Editing a nanobody against Methylobacterium polyhydroxyalkanoic acid synthase

The starting design is a nanobody whose CDR3 loop lies along a strand of the target and against a neighboring helix, with CDR1 at the far end of that strand. The target is polyhydroxyalkanoic acid synthase from Methylobacterium, possibly just one domain of it. All structures and binding outcomes here are computed rather than measured.

Target sequence: MAKPLVVVIPYQIGRAEARRRIDARLGQGRDLVQKAGLTMQDPVWDGDTLAFVVGAMGQTVTGTIAVDDEAARVEVKLPMLLGMFSGKVGQVIADKGGELFAA

Starting nanobody: EVQLVESGGGLVEAGGSLRLSCVASGLTISLYNMAWFRQVPGQEREFVSHIDGDDGSTYYADSVKGRFTISRDNAKNAMYLQMNELKPDDTAVYYCAARPEIINANDRNLKYRFWGQGTQVTVSS

Structure prediction before any mutation:
């Protein structure tokens, strides 16, 4: 079992604002996923941790975003066949997360 | 705004020591992977050392291992590079750099997002 990809995205906007920005993007993301013919379970908050599941072409990508006062911790379980892309996936998450949480 | 400011460079005789400092503003260094790179004009930037934000693990390029020590002081929001047994080949502009932590990735060529302006180190023979 491969270890999850973990990206830590620091920010100075605080927990409440970070959570608000994540929520603002969920609607857009869901619409785009459905439009692309992919499956997505509705993301679910458990406290300050958001859980998501995306399915495509027989593969399942699961993950969480744990929101804290100074950073968000994103964990992604990539299927073993997609493990070779973990560096690129991680870099995209860091770049887009940094943009999303920019002050 | 994120700024990384290096200092502590200078001219030193071979066999001597220097301590470089990198003071960060606009980010908390304990939450980032912090690194030192160096560059000689006309050559590509070379990795020197990094320190992980999470557990403080350190890594060194083979050319400096045993001679250089990376460290940080979270209270001062600063990173350091202690350079001992300096050689003329260590002459370069030294840069500090920062990126978010990316853990369990299979790609070792992760991009650093923030860079300092650099500090010159010159080692005379």
């Amino acid at each position: 079992m491969a270890k999850p990809l973990v990206v830590v995205i620091p920010y100075q906007i605080g927990r409440a604002e970070a959570r608000r920005r994540i929520d603002a993007r969920l609607g857009q993301g869901r619409d785009l996923v459905q439009k692309a013919g992919l499956t997505m379970q509705d993301p679910v908050w458990d406290g300050d941790t958001l859980a998501f599941v995306v399915g495509a072409m027989g593969q399942t990508v699961t993950g969480t975003i744990a929101v804290d006062d100074e950073a968000a911790r994103v964990e992604v379980k990539l299927p073993m066949l997609l493990g070779m892309f973990s560096g690129k996936v991680g870099q995209v998450i860091a770049d887009k997360g940094g943009e999303l949480f920019a002050a | 705004e994120v700024q990384l400011v290096e200092s502590g460079g200078g001219l030193v005789e071979a066999g001597g020591s220097l301590r470089l400092s990198c003071v960060a503003s606009g980010l908390t260094i304990s939450l980032y992977n912090m690194a030192w790179f160096r560059q000689v004009p006309g050559q590509e930037r070379e990795f020197v050392s990094h320190i992980d934000g999470d557990d403080g693990s350190t890594y060194y390029a083979d050319s400096v291992k045993g001679r250089f020590t990376i460290s940080r002081d979270n209270a001062k929001n600063a990173m350091y590079l202690q350079m001992n047994e300096l050689k003329p080949d260590d002459t370069a502009v030294y840069y500090c750099a920062a990126r978010p932590e990316i853990i369990n990735a299979n790609d070792r060529n992760l991009k650093y997002r923030f860079w300092g302006q650099g500090t010159q180190v010159t080692v005379s023979s």

Numbering is sequential along each chain, with no antibody scheme. In CDR3, E101 and I103 pair their backbones with target V8 and V6, while I102 fits between target V7 on the strand and G90 on the helix. N104 meets the target's N-terminal loop, and P100, N106, D107, L110, K111 and R113 lie on or near the helix. In CDR1, L31 and Y32 rest on target P10, and the G26 backbone hydrogen-bonds to target Q12. Each mutant is compared with its parent, the best design so far.

1. Is the Y32W, L110N mutant a stronger or a weaker binder than the parent? It is predicted to be much weaker. In the parent, Y32 rests on target P10 and L110 on target G87, but the mutant has no reliable pose. Tryptophan keeps an aromatic face for the proline, whereas asparagine puts a polar group where leucine covered the helix. This pair alone cannot show which edit is responsible.

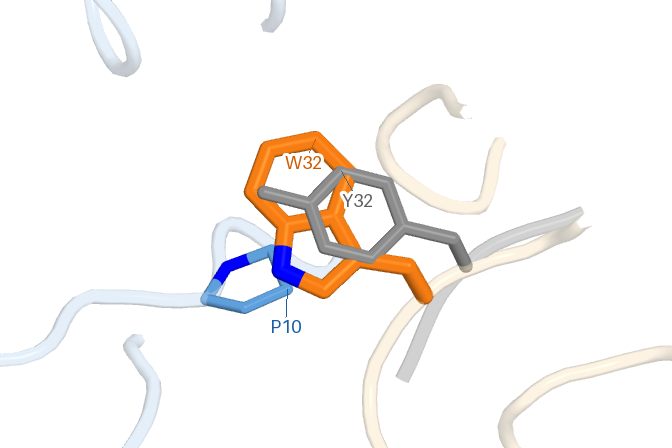
Y32W near target P10, with the old side chain in gray, the new one in orange and target residues in blue. These views use one predicted model apiece and draw its polar contacts as dashes; only those that persist from model to model count as bonds in the text.

2. If the nanobody carried Y32F, E101W and R113H, would it bind more strongly? No, predicted binding weakens sharply, and the model cannot place the mutant with confidence. Y32F removes a hydroxyl near target P10, and R113H shortens the side chain that reached target G98. E101W puts a bulky ring on a residue paired with target V8, which might disturb the pairing.

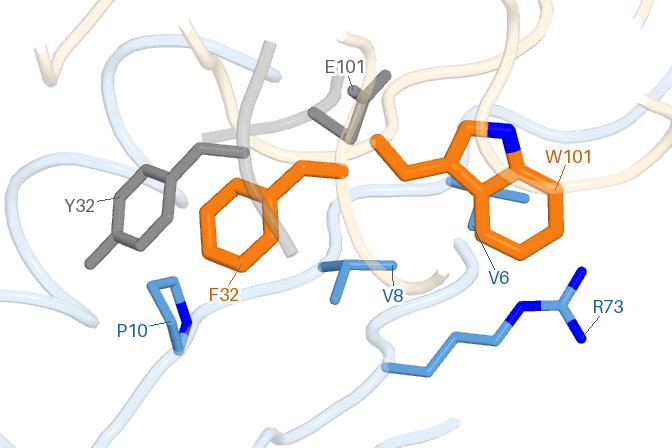
E101W and Y32F with target V6, V8, P10 and R73.

3. Would Y32F, I102L and K111P tighten or loosen the grip on the target? They are expected to loosen it greatly, leaving no dependable pose. Leucine branches differently from the isoleucine that fits against target V7 and G90. Proline lacks a backbone NH and could reshape CDR3 where K111 hydrogen-bonds to target Q91. Either may matter, and the smaller edit over target P10 is not cleared.

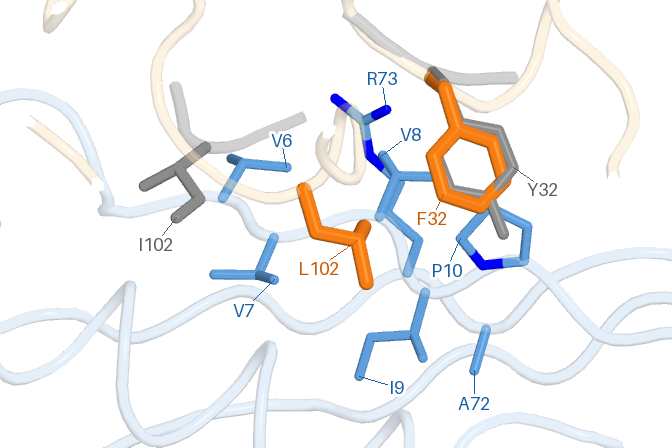
I102L and Y32F laid onto the parent's pose, near target V7, I9 and P10.

4. Does I102L with N104D and L110F make a stronger or a weaker binder? The prediction is a far weaker one, of uncertain placement. The parent's N104 touches target K3 and hydrogen-bonds to the backbone of target P4. Aspartate might suit a nearby lysine, but it gives up the amide that can donate such a bond. The other edits reshape the packing on target V7, G90 and G87.

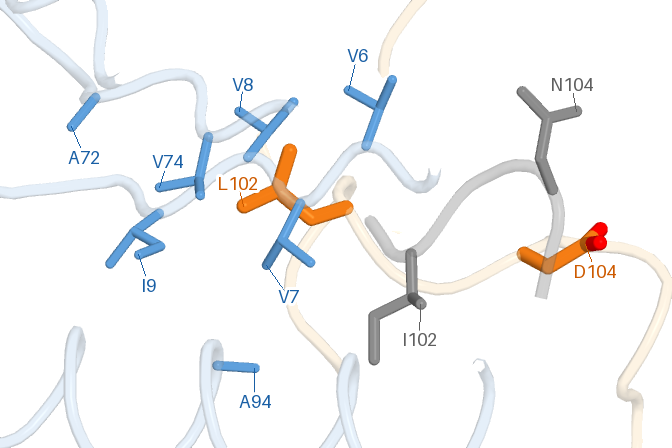
I102L and N104D laid onto the parent's pose, near target V6, V7 and A94.

5. With L31A, I102V and R113A, would binding improve? No, computed binding falls steeply and no clear pose emerges. Each edit shortens a side chain in contact with the target: L31 at P10, I102 at V7 and G90, and R113 at G98. Losing packing across the site is a plausible cause.

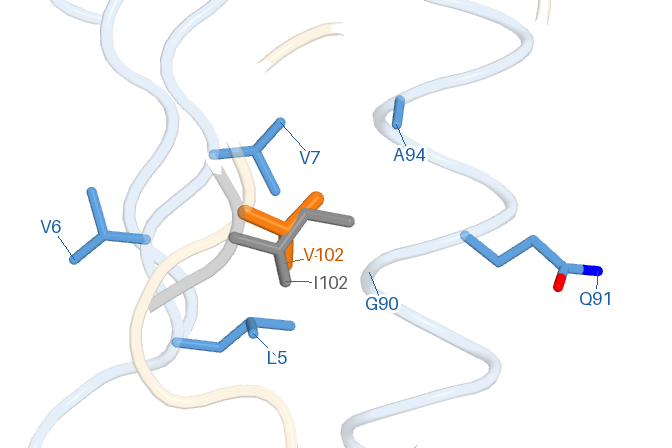
I102V with target V7, G90, Q91 and A94.

6. Would Y32E, I102L and A105V tighten the hold or loosen it? The model has it loosening greatly, without a settled pose. Glutamate replaces the ring on target P10 with a charge, and leucine again alters the fit at target V7 and G90. Valine enlarges a CDR3 residue that only grazed target L5, S86 and G87. Their separate effects cannot be read from this mutant.

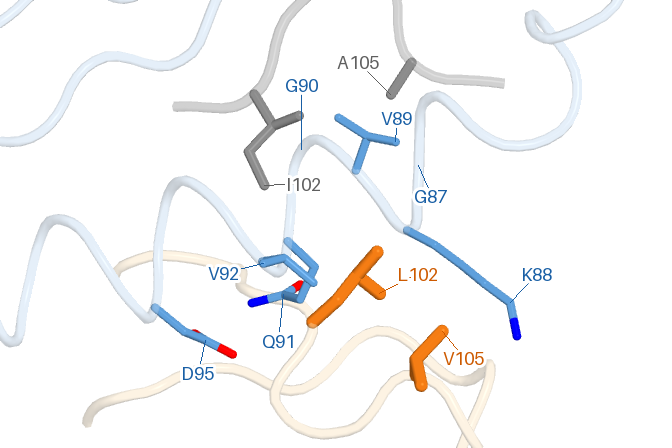
I102L and A105V laid onto the parent's pose, near target G87, G90 and Q91.

7. Which describes the I103F mutant, stronger or weaker? Neither, as it is predicted to bind about as well as the parent. Like isoleucine, phenylalanine packs on target V6 and keeps the backbone pairing with it. The position seems to have room for a larger hydrophobic group without gaining from it, and the starting design remains the parent.

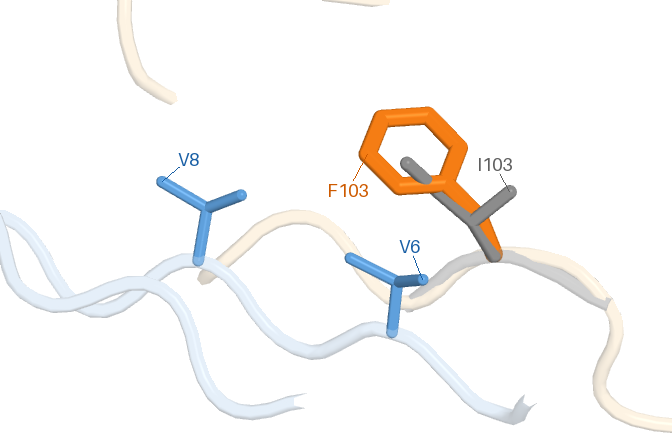
I103F with target V6 and V8.

8. If the nanobody carried Y32T and E101D, would binding strengthen? No, it is predicted to weaken greatly, and the pose becomes uncertain. Threonine offers target P10 far less surface than tyrosine does. Aspartate keeps the charge of E101 but has less chain to lay on target V8, and it generally favors strands less. Both changes could undermine contact with the target strand.

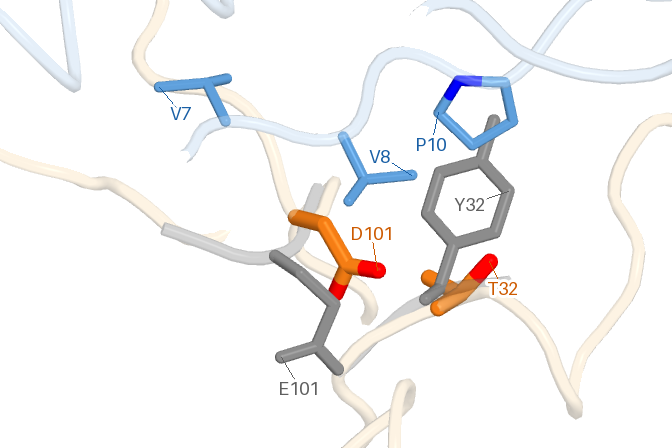
E101D and Y32T laid onto the parent's pose, near target V7, V8 and P10.

9. Would I103L and N104W tighten or loosen the grip? They loosen it greatly in the model, which finds no convincing placement. Leucine keeps a hydrophobic group for target V6, while tryptophan replaces the small amide beside target K3 and P4 with a large ring. Since position 103 accepts phenylalanine, N104W is the likelier cause, though it is not tested alone.

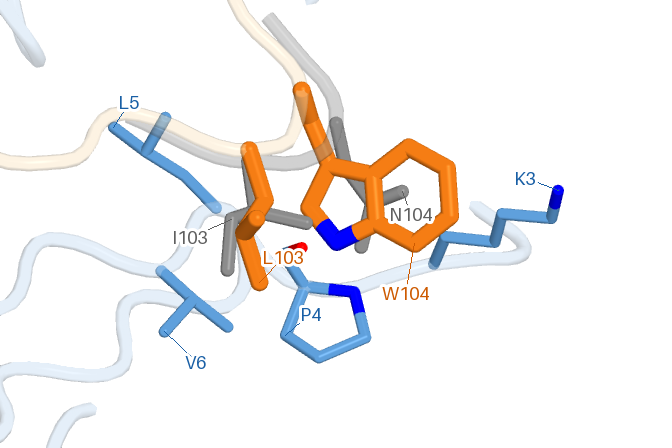
N104W and I103L with target K3, P4, L5 and V6.

10. Is the L27M, I102H, N104I mutant stronger or weaker than the parent? It is expected to be far weaker and has no trustworthy pose. L27, in CDR1, only brushed target Q12, so the CDR3 edits are more suspect. Histidine brings a polar ring to target V7 and G90, and isoleucine has no side-chain donor for the backbone of target P4.

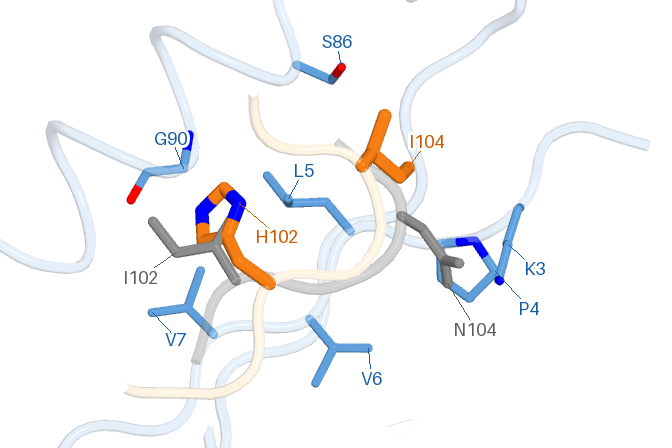
I102H and N104I with target K3, P4, V7 and G90.

11. Would binding get stronger with I102L, N104K and D107W? No, the prediction is much weaker binding, again with unresolved placement. Besides the altered fit at target V7 and G90, lysine puts a positive charge near target K3. Tryptophan adds considerable bulk where D107 lay against target G87. Repulsion and crowding are both possible.

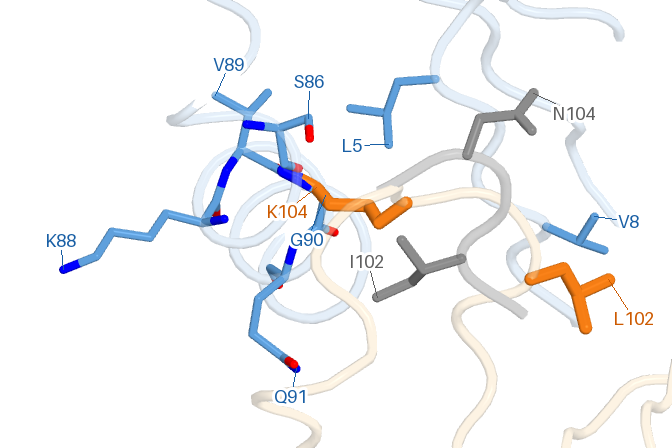
I102L and N104K laid onto the parent's pose, near target L5, S86 and G90.

12. Would I103T tighten or loosen the hold? It is predicted to loosen it greatly. Isoleucine paired with and packed on target V6, but the threonine mutant cannot be placed reliably. Threonine is also branched and suits strands, so its smaller size and polar hydroxyl are the likely problem. With phenylalanine tolerated, this suggests that V6 needs substantial hydrophobic cover.

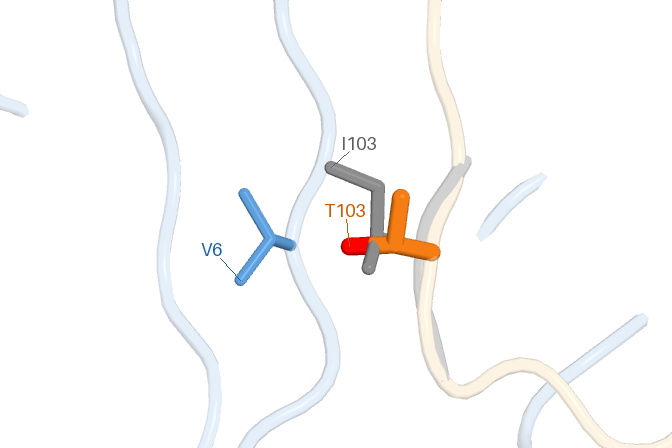
I103T beside target V6.

13. Do S30R, I103F and R113Q give a stronger or a weaker binder? A stronger one, by prediction. In CDR1, S30 had no lasting contact, whereas R30 forms a salt bridge with target E70. Q113 trades packing on target G98 for hydrogen bonds to target D95 and the backbone of target A94. F103 keeps its hold on target V6, while G26 loses its bond to target Q12. Because I103F alone changed little, the new polar contacts probably explain the gain. This mutant becomes the parent.

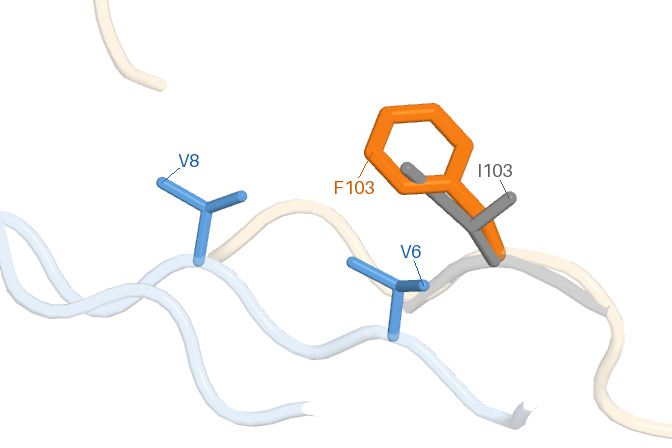
I103F next to target V6 and V8.

14. If this parent carried Y32W and A105V, would it bind more strongly? Yes, predicted binding improves, and both edits are kept. W32 rests on target P10 as tyrosine did. V105 packs on target S86 and G87, which alanine only skimmed, plausibly filling the space that glycine leaves on the helix. The credit cannot be divided. Each edit appeared earlier in a much weaker mutant, so its companions or its parent evidently matter.

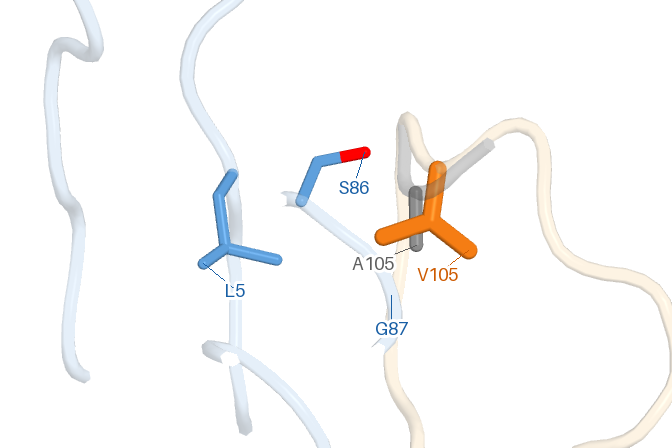
A105V with target L5, S86 and G87.

15. Would G26H and L110M tighten or loosen the grip? They are expected to loosen it, and the parent stays. H26 makes only glancing contact with target Q12, like the glycine it replaces. M110 packs on target G87, where this parent's leucine only brushes G87 and Q91. These contacts do not explain the loss, though CDR1 may depend on glycine's backbone freedom.

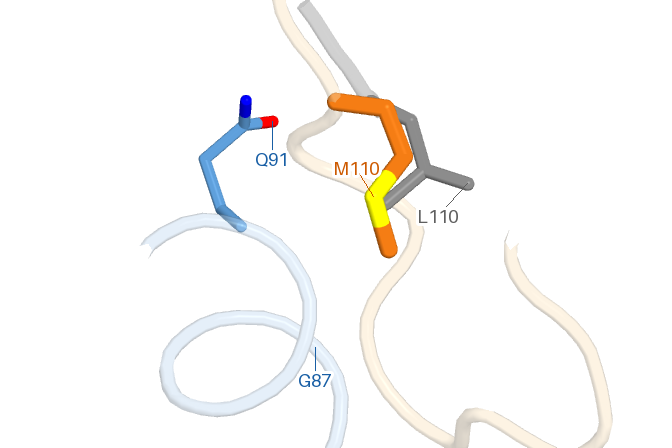
L110M with target G87 and Q91.

16. Is the P100I mutant a stronger or a weaker binder? It is modeled as stronger and becomes the parent. Proline packed on target A94, and isoleucine keeps that contact while reaching target I9, so it spans helix and strand. Nearby, I102 gains contact with target Q91. The larger hydrophobic side chain probably fills the groove better, and removing proline may also let CDR3 settle.

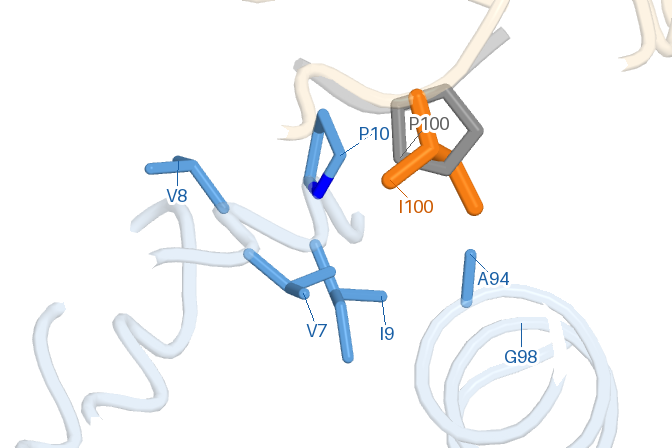
P100I with target V7, I9, A94 and G98.

17. Would L31N strengthen binding? No, it is predicted to weaken it greatly, so the edit is dropped. In this parent, L31 packs on target P10 and E70, but asparagine touches only P10. I102 also loses its contact with target Q91. A polar amide probably covers this patch less well than leucine, and the effect appears to extend to CDR3.

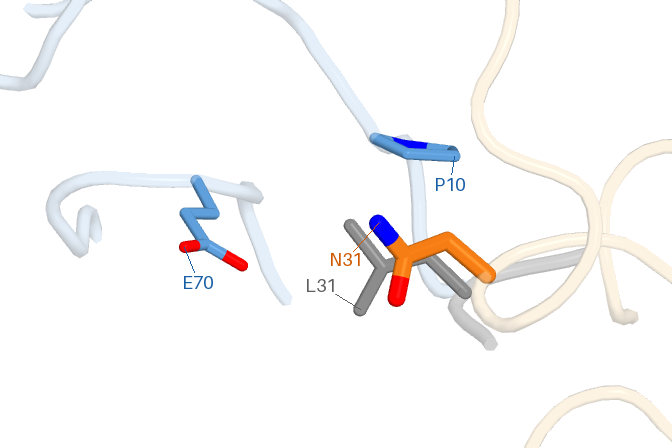
L31N with target P10 and E70.

The best design is mutant 16, which carries S30R, Y32W, P100I, I103F, A105V and R113Q. It has a confidently modeled interface and is predicted to bind far better than the start.

Final nanobody: EVQLVESGGGLVEAGGSLRLSCVASGLTIRLWNMAWFRQVPGQEREFVSHIDGDDGSTYYADSVKGRFTISRDNAKNAMYLQMNELKPDDTAVYYCAARIEIFNVNDRNLKYQFWGQGTQVTVSS

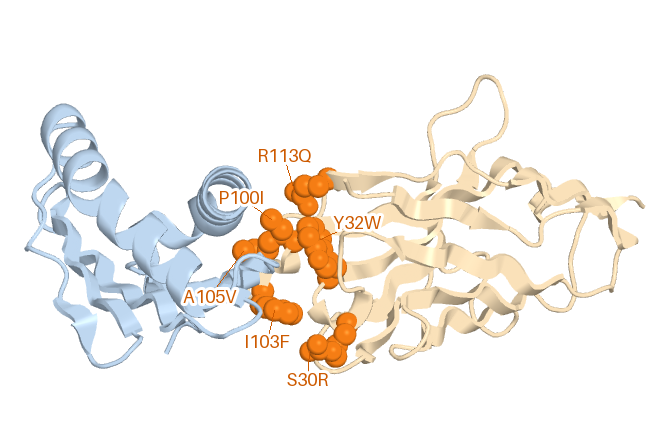
The final complex, with the target in pale blue, the nanobody in pale orange and side chains that differ from the start as orange spheres.

For this target, the predictions favor a CDR3 that pairs its backbone with target V6 and V8 through positions 103 and 101, and fills the groove between strand and helix with hydrophobic side chains. Isoleucine at 100 spans target I9 and A94, isoleucine at 102 meets target V7, G90, Q91 and A94, and valine at 105 covers target S86 and G87. Position 103 takes isoleucine or phenylalanine. In CDR1, the predictions favor leucine at 31 and an aromatic ring at 32 over target P10. Polar partners sit around this core: R30 for target E70, N104 for the backbone of target P4, and K111 for target Q91 and D95. Q113 arrives with an improvement, but its hydrogen bonds are not among the final design's main contacts.

The clearest things to avoid are small polar residues at 31 and 103, where single edits cause large predicted losses. E101, I102 and N104 also seem best kept, since every mutant that alters them fares much worse in the model, although none of them is changed on its own.